The starting design is a 75-residue helical minibinder that lays its third and fourth helices against an Lrp/AsnC family transcriptional regulator from Ruthenibacterium.

Target sequence: MEKLLKILSENARISLEDLAAMTGMGTAEVAAALDDYRTRGIIHGYQALIDWEKAGANHVQALIELRVTPKRDFGFDEVAQTVASFDEVDSVMLMSGGYDLCVMLSGKSFQEIALFVARRLSTLDGVLSTTTHFVLHTYKKDRVMYDGETVDEREQQ

Starting design: SVDEKIEELVEELSEQSPEMKEIAQELVEIVEKDDSGDDEEREDKRLAILVFLQSIRQSPRSARILVRKIARQLQ

In silico complex, binder last:
Amino acid sequence: MEKLLKILSENARISLEDLAAMTGMGTAEVAAALDDYRTRGIIHGYQALIDWEKAGANHVQALIELRVTPKRDFGFDEVAQTVASFDEVDSVMLMSGGYDLCVMLSGKSFQEIALFVARRLSTLDGVLSTTTHFVLHTYKKDRVMYDGETVDEREQQ
Amino acid sequence: SVDEKIEELVEELSEQSPEMKEIAQELVEIVEKDDSGDDEEREDKRLAILVFLQSIRQSPRSARILVRKIARQLQ
Repeated sequence: MEKLLKILSENARISLEDLAAMTGMGTAEVAAALDDYRTRGIIHGYQALIDWEKAGANHVQALIELRVTPKRDFGFDEVAQTVASFDEVDSVMLMSGGYDLCVMLSGKSFQEIALFVARRLSTLDGVLSTTTHFVLHTYKKDRVMYDGETVDEREQQ
Repeated sequence: SVDEKIEELVEELSEQSPEMKEIAQELVEIVEKDDSGDDEEREDKRLAILVFLQSIRQSPRSARILVRKIARQLQ
């Protein structure tokens, strides 16, 4: 694993100068490497890690287990690519067991997600079944600790 | 039909325990409480209820937490 990529995976807002110092590279060399990683698709982009609850936004998430028919006309890749095309879909991953695709959704309400599952996912060609798991609380995601009210604190009231 | 599936799920959950019966009934009531709707809104609510009931069936231990979060969002 490139040392440069490791540093960026933990802090992408680091300055070019600091990256150069930490890697023992020249500033121009670091800039060229970053451009190369983007061009080759090794770095797909940069995103802020946002705590939507603290931002005061309605933000609901769900994990959808999606099972794909084993028929020859529908492979995992075709279904996954169709599912990935929806703006509501945050991620699609092929799983090693229990179900075929792990689909992460987000939306403004529980109902919005439920309707998306019922009308857009469950009805797709090649989709055998779906199972919906709503995220009730996030403790840690993408290496970020979330420090809001816990489920245990709410249940004690 | 969606209504028939809802009825079957509520009955199934009710047979699990008195607590699950109360939770399932509360879920249906909360989602349908806003009766401003045209036919499309009523159908949307019924589909949502179906998905919600299927979800709490998968994880009964957290069912009350889910219902509370849904209720809070609808206020």

Binder helix 3 runs past the target's Ala114, Leu115 and Arg119 to the strand bearing Thr132 and Phe134. Helix 4 covers the target's Phe110 and Leu136. All structures and binding changes here are computed, and none is confirmed by measurement. Mutations are always in the binder, and each design is built on and compared with the best so far, called the reference.

## Design 1: F52Y and Q73E

Phe52 sits against target Phe110, Ala114 and Phe134, while Gln73 hydrogen-bonds to the backbone of target Lys108 and Phe110. Would F52Y with Q73E be predicted to bind less well than the start?

No, it is predicted to bind better, and becomes the reference. Tyr52 keeps the ring's contacts and adds a hydrogen bond to the target's Gln111 backbone, while Glu73 bonds to the backbone of Phe110 and Gln111. Either could explain the gain, which comes despite Ser55 losing its backbone bond to target Thr132.

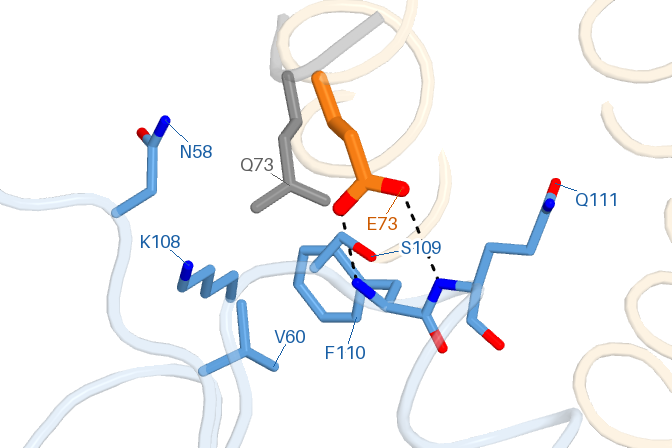
Q73E near target Lys108, Phe110 and Gln111, with the old side chain gray, the new one orange and the target blue. These views use one predicted model apiece and draw its polar contacts as dashes; some don't hold up in repeat predictions, and the text doesn't count them.

## Design 2: K45E and E73M

Lys45 only grazes target Gln111, whereas Glu73 bonds to the target backbone. Should K45E with E73M be avoided?

Yes, predicted binding drops. Glu45 remains marginal. Met73 touches target Val60, Ser109 and Phe110 but loses the hydrogen bonds, the likelier cause.

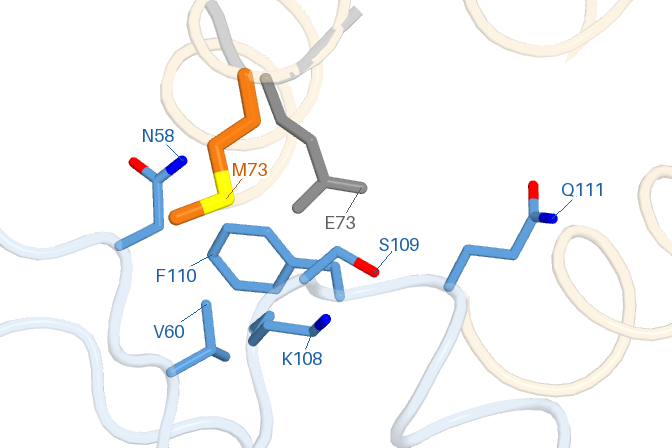
E73M beside target Val60, Ser109 and Phe110.

## Design 3: R64Y and K69F

Arg64 has no lasting contact. Lys69 lies across target Phe110 and Leu136 and bonds to the Leu136 backbone. What do R64Y and K69F do to predicted affinity?

They reduce it. Tyr64 just brushes target Glu155. Phe69 keeps both nonpolar partners and adds target Arg154, without the hydrogen bond. A rigid ring may fit less well than a flexible chain.

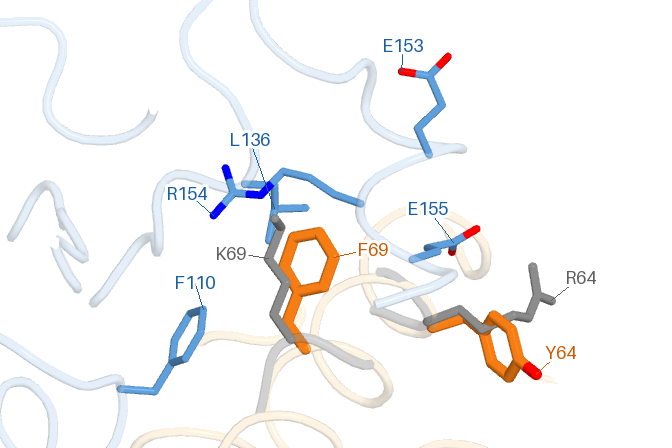
K69F and R64Y near target Phe110, Leu136, Arg154 and Glu155.

## Design 4: L47I and R68E

Leu47 rests on target Leu115 and Arg119, and Arg68 has no steady partner. Do L47I and R68E make a weaker predicted binder?

No, predicted binding is essentially unchanged. Ile47 keeps only Leu115, and Glu68 finds no partner, suggesting some latitude at both positions.

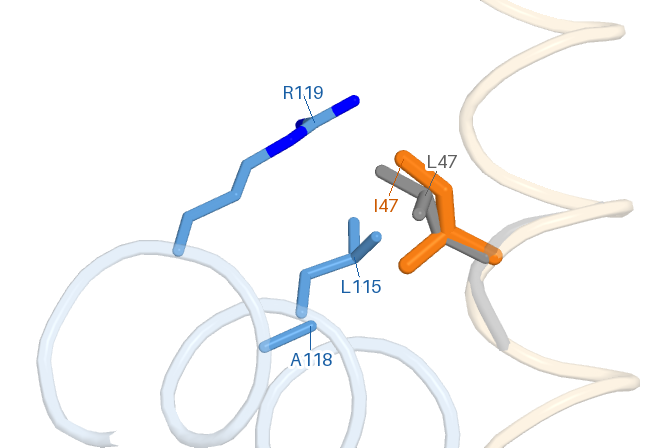
L47I beside target Leu115 and Arg119.

## Design 5: Y52F and K69T

Tyr52 and Lys69 each combine nonpolar contact with a bond to the target backbone. True or false: Y52F with K69T is predicted to bind less tightly than the reference.

True, and by a wide margin. Phe52 stays in place without the hydroxyl's bond, and the short Thr69 loses target Leu136 entirely. Glu73 also loses its bond to target Gln111. These losses probably add up.

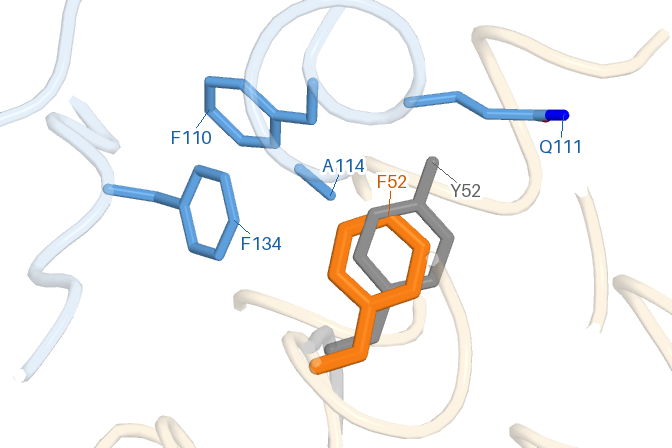
Y52F among target Phe110, Gln111, Ala114 and Phe134.

## Design 6: E43M and D44S

Glu43 hardly reaches target Arg119, while Asp44 forms a salt bridge with it and touches target Leu115. Would E43M with D44S be expected to bind less well?

No, about as well in the model. Met43 makes no steady contact. Ser44 keeps Leu115 and hydrogen-bonds to Arg119, apparently an adequate substitute for the salt bridge.

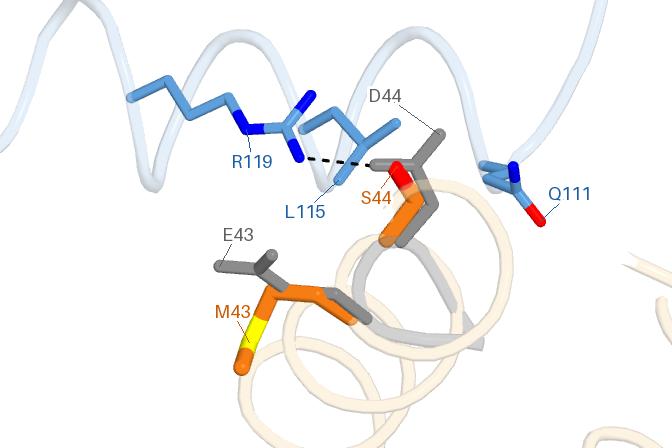
D44S and E43M near target Leu115 and Arg119.

## Design 7: S1G and E73Q

Ser1 has no target partner, and Glu73 bonds to the backbone of target Phe110 and Gln111. Should S1G with E73Q be avoided?

Not necessarily; the pair is predicted to be neutral. Gly1 stays uninvolved, and Gln73 resumes its original backbone bonds. Position 73 seems to need hydrogen bonding more than charge, which points to Tyr52 for the gain in design 1.

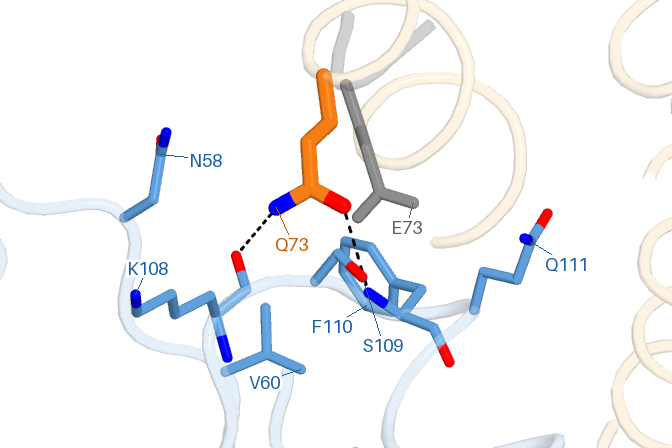
E73Q beside target Lys108, Phe110 and Gln111.

## Design 8: S55I and I70M

Ser55 sits against target Thr132 and Phe134, and Ile70 against target Phe110. How do S55I and I70M affect predicted affinity?

They reduce it sharply. Both keep their partners, but Val51 loses target Thr132 and Glu73 its bond to target Gln111. A branched isoleucine may crowd the strand, though Met70 could share the blame.

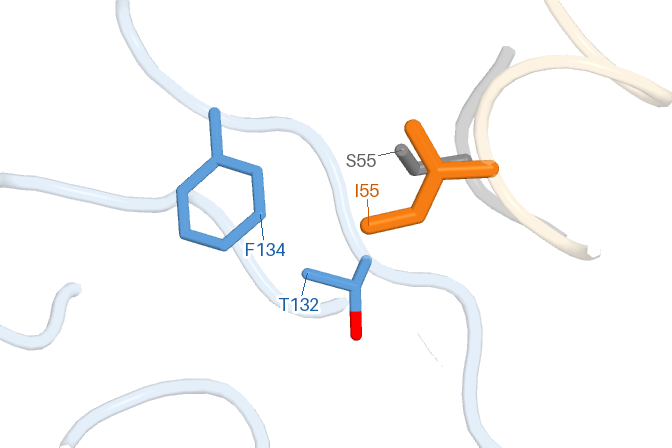
S55I against target Thr132 and Phe134.

## Design 9: E32L and L74Y

Neither Glu32, in helix 2, nor Leu74, at the end of helix 4, holds a target contact. Do E32L and L74Y weaken predicted binding?

No, they strengthen it, and this design becomes the reference. Tyr74 lies against target Gln111 and hydrogen-bonds to it, extending the interface. Since Leu32 makes no steady contact, the tyrosine is the likelier contributor.

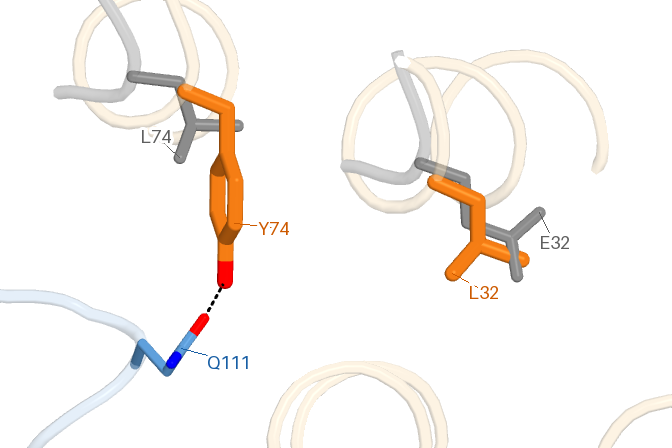
L74Y and E32L, shown with target Gln111.

## Design 10: K45H and Y52D

Lys45 skims target Gln111, while Tyr52 nestles among target Phe110, Ala114 and Phe134. True or false: K45H with Y52D lowers predicted affinity.

True, greatly. His45 stays peripheral, but Asp52 scarcely reaches Ala114 and Phe134 and loses the backbone bond. A short, charged side chain probably leaves this nonpolar patch unfilled.

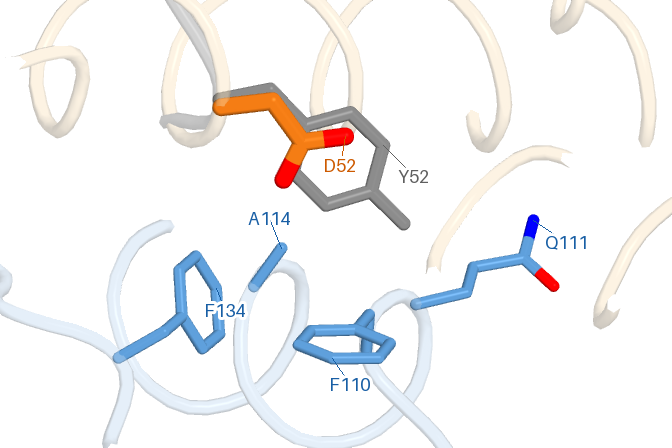
Y52D among target Phe110, Ala114 and Phe134.

## Design 11: V51W and Q54L

Val51 touches target Ala114, Thr132 and Phe134. In the current reference, Gln54 meets target Thr131 and bonds to the Thr132 backbone. Would V51W with Q54L be predicted to bind less well?

No, about as well. Trp51 shifts toward the target helix, meeting Ala114, Val117 and Ala118, while Leu54 loses contact. Gains and losses may cancel.

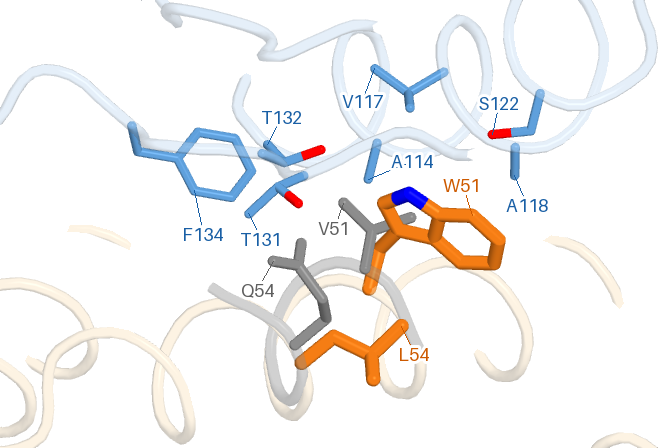
V51W and Q54L near target Val117, Ala118, Thr131 and Thr132.

## Design 12: A48W and Y52F

Ala48 lightly touches target Gln111, Ala114 and Leu115, and Tyr52 bonds to the Gln111 backbone. Should A48W with Y52F be avoided?

Yes, predicted binding falls steeply. Trp48 contacts Gln111 and Leu115 and makes its own bond to the Gln111 backbone, but positions 52 and 73 lose theirs. The missing hydroxyl, the tryptophan's bulk or both may be responsible.

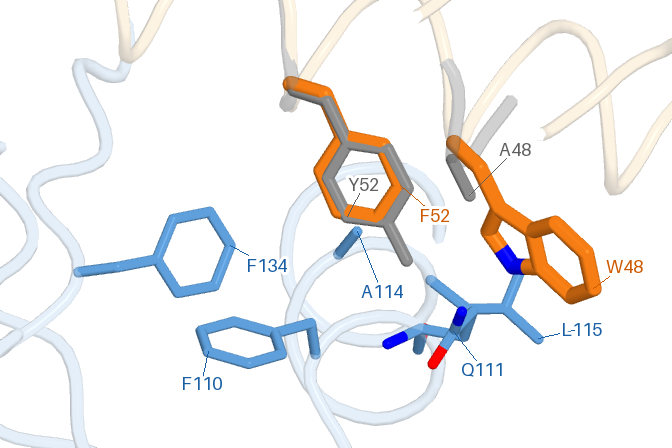
Y52F and A48W around target Gln111, Ala114 and Leu115.

## Design 13: K45Q and I70W

Lys45 is at the fringe near target Gln111, and Ile70 leans on target Phe110. What do K45Q and I70W do to computed affinity?

They lower it. Gln45 remains marginal. Trp70 adds target Phe134 as Val51 loses it, so the large ring may displace existing packing.

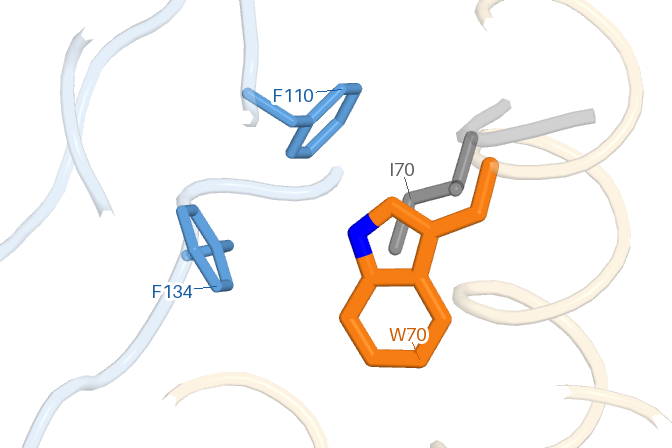
I70W against target Phe110 and Phe134.

## Design 14: Q54D and K69M

Gln54 and Lys69 bond to the backbone of target Thr132 and Leu136, respectively. Do Q54D and K69M make a weaker predicted binder?

No, the prediction is about level. Both bonds vanish, but Met69 still spans target Phe110 and Leu136, and Arg72 gains a bond to target Gln157. A long, flexible chain at 69 may matter more than its charge or hydrogen bond.

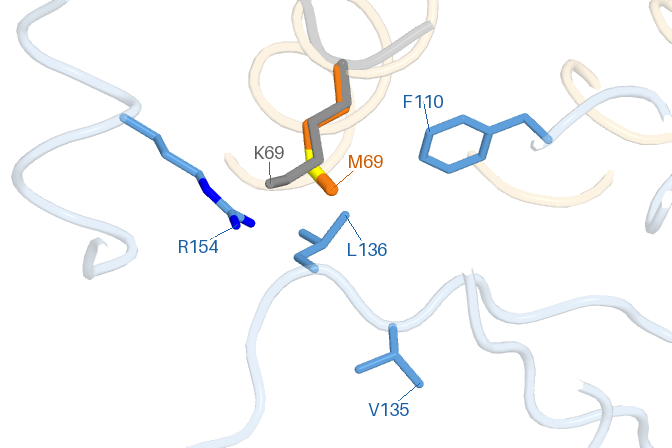
K69M across target Phe110 and Leu136.

## Design 15: Y52V and K69V

Tyr52 and Lys69 both touch target Phe110, and reach Phe134 and Leu136, respectively. True or false: Y52V with K69V is predicted to bind less tightly.

True, far less. Val52 retains only Phe134, Val69 only Phe110, and both backbone bonds disappear. Valine is nonpolar but seems too short for either site.

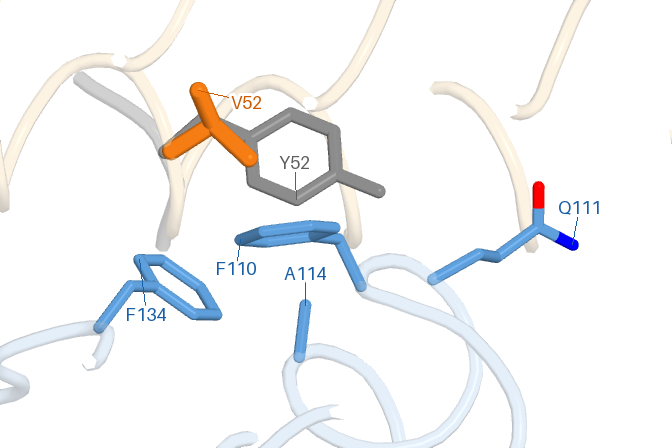
Y52V among target Phe110, Ala114 and Phe134.

## Design 16: Q58M and R68K

In the current reference, Gln58 has no steady partner and Arg68 touches target Glu155. Would Q58M with R68K be expected to bind less well?

No, about equally in the model. Met58 finds no partner and Lys68 only brushes Glu155, so these edge positions appear to contribute little.

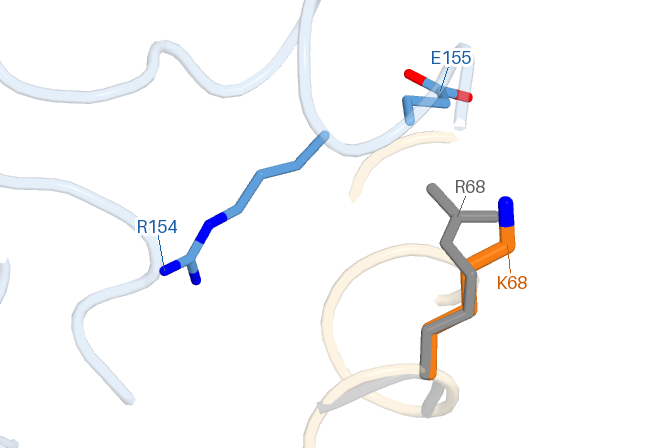
R68K near target Arg154 and Glu155.

## Design 17: V51F and S55I

Val51 and Ser55 both touch target Phe134. Should V51F with S55I be avoided?

Yes, predicted binding declines. Phe51 adds target Val117 and Ile55 adds target Thr132, but Tyr52 loses target Ala114 and Leu47 loses target Arg119. Since position 51 accommodated tryptophan and S55I also featured in design 8, crowding at 55 is the stronger suspect.

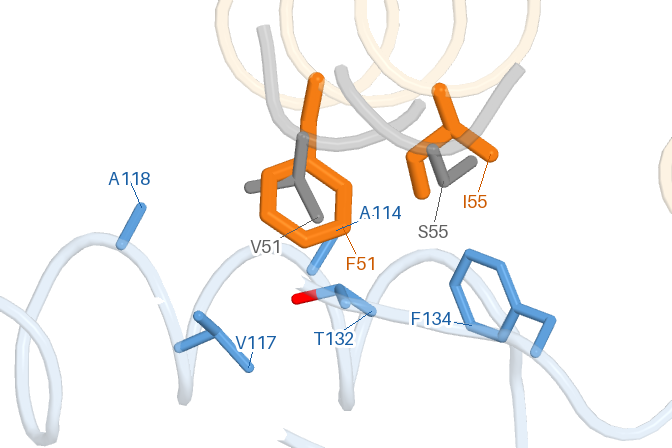
V51F and S55I near target Val117, Thr132 and Phe134.

## Design 18: Y52R and E73R

Tyr52 and Glu73 both touch target Phe110 and bond to the target's Gln111 backbone. What do Y52R and E73R do to predicted affinity?

They cut it severely. No reliable bound arrangement emerges, so contacts cannot explain the result. Plausibly, arginine suits neither the nonpolar patch nor backbone groups that want a hydrogen-bond acceptor.

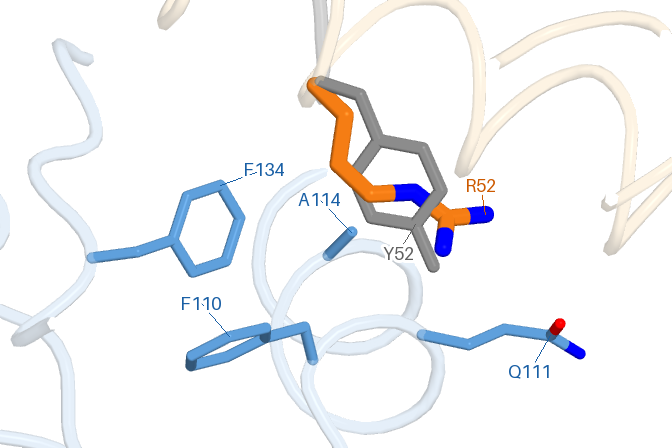
Y52R with target Phe110, Gln111, Ala114 and Phe134.

## Design 19: V51I and Q58H

Val51 meets target Ala114, Thr132 and Phe134, and Gln58 has no lasting contact. Do V51I and Q58H weaken predicted binding?

No, it stays about the same. Ile51 keeps those partners and adds target Ala118, while His58 stays uninvolved. Extra nonpolar contact here seems to bring little.

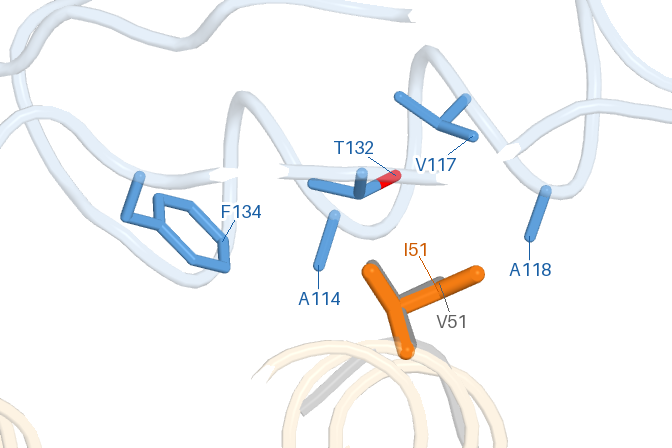
V51I among target Ala114, Ala118, Thr132 and Phe134.

## What the target wants

The best overall is design 9, which carries F52Y, Q73E, E32L and L74Y and is predicted to bind far better than the start.

Final design: SVDEKIEELVEELSEQSPEMKEIAQELVEIVLKDDSGDDEEREDKRLAILVYLQSIRQSPRSARILVRKIAREYQ

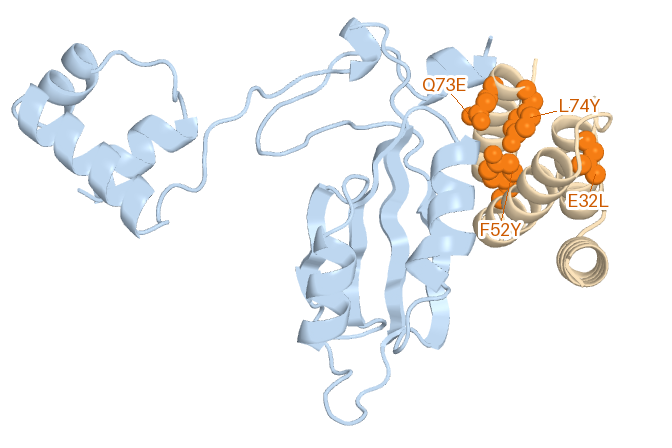
The final complex, with the target pale blue, the binder pale orange and side chains that differ from the start as orange spheres.

The predictions favor covering target Phe110, Phe134 and Leu136 while hydrogen-bonding around target Gln111. In the binder, that means tyrosine at 52, glutamate or glutamine at 73, probably tyrosine at 74, and a long, flexible lysine or methionine at 69. Ile65 and Leu66, never varied, complete the nonpolar cover. Position 51 accepts nonpolar side chains of different sizes, 44 accepts aspartate or serine facing target Arg119, and 47, 54, 58 and 68 appear tolerant.

Because mutations come in pairs, individual blame is inferred. With that caution, the predictions favor keeping Ser55 small and Ile70 unchanged, and avoiding any replacement of Tyr52, short or aromatic residues at 69, and methionine or arginine at 73.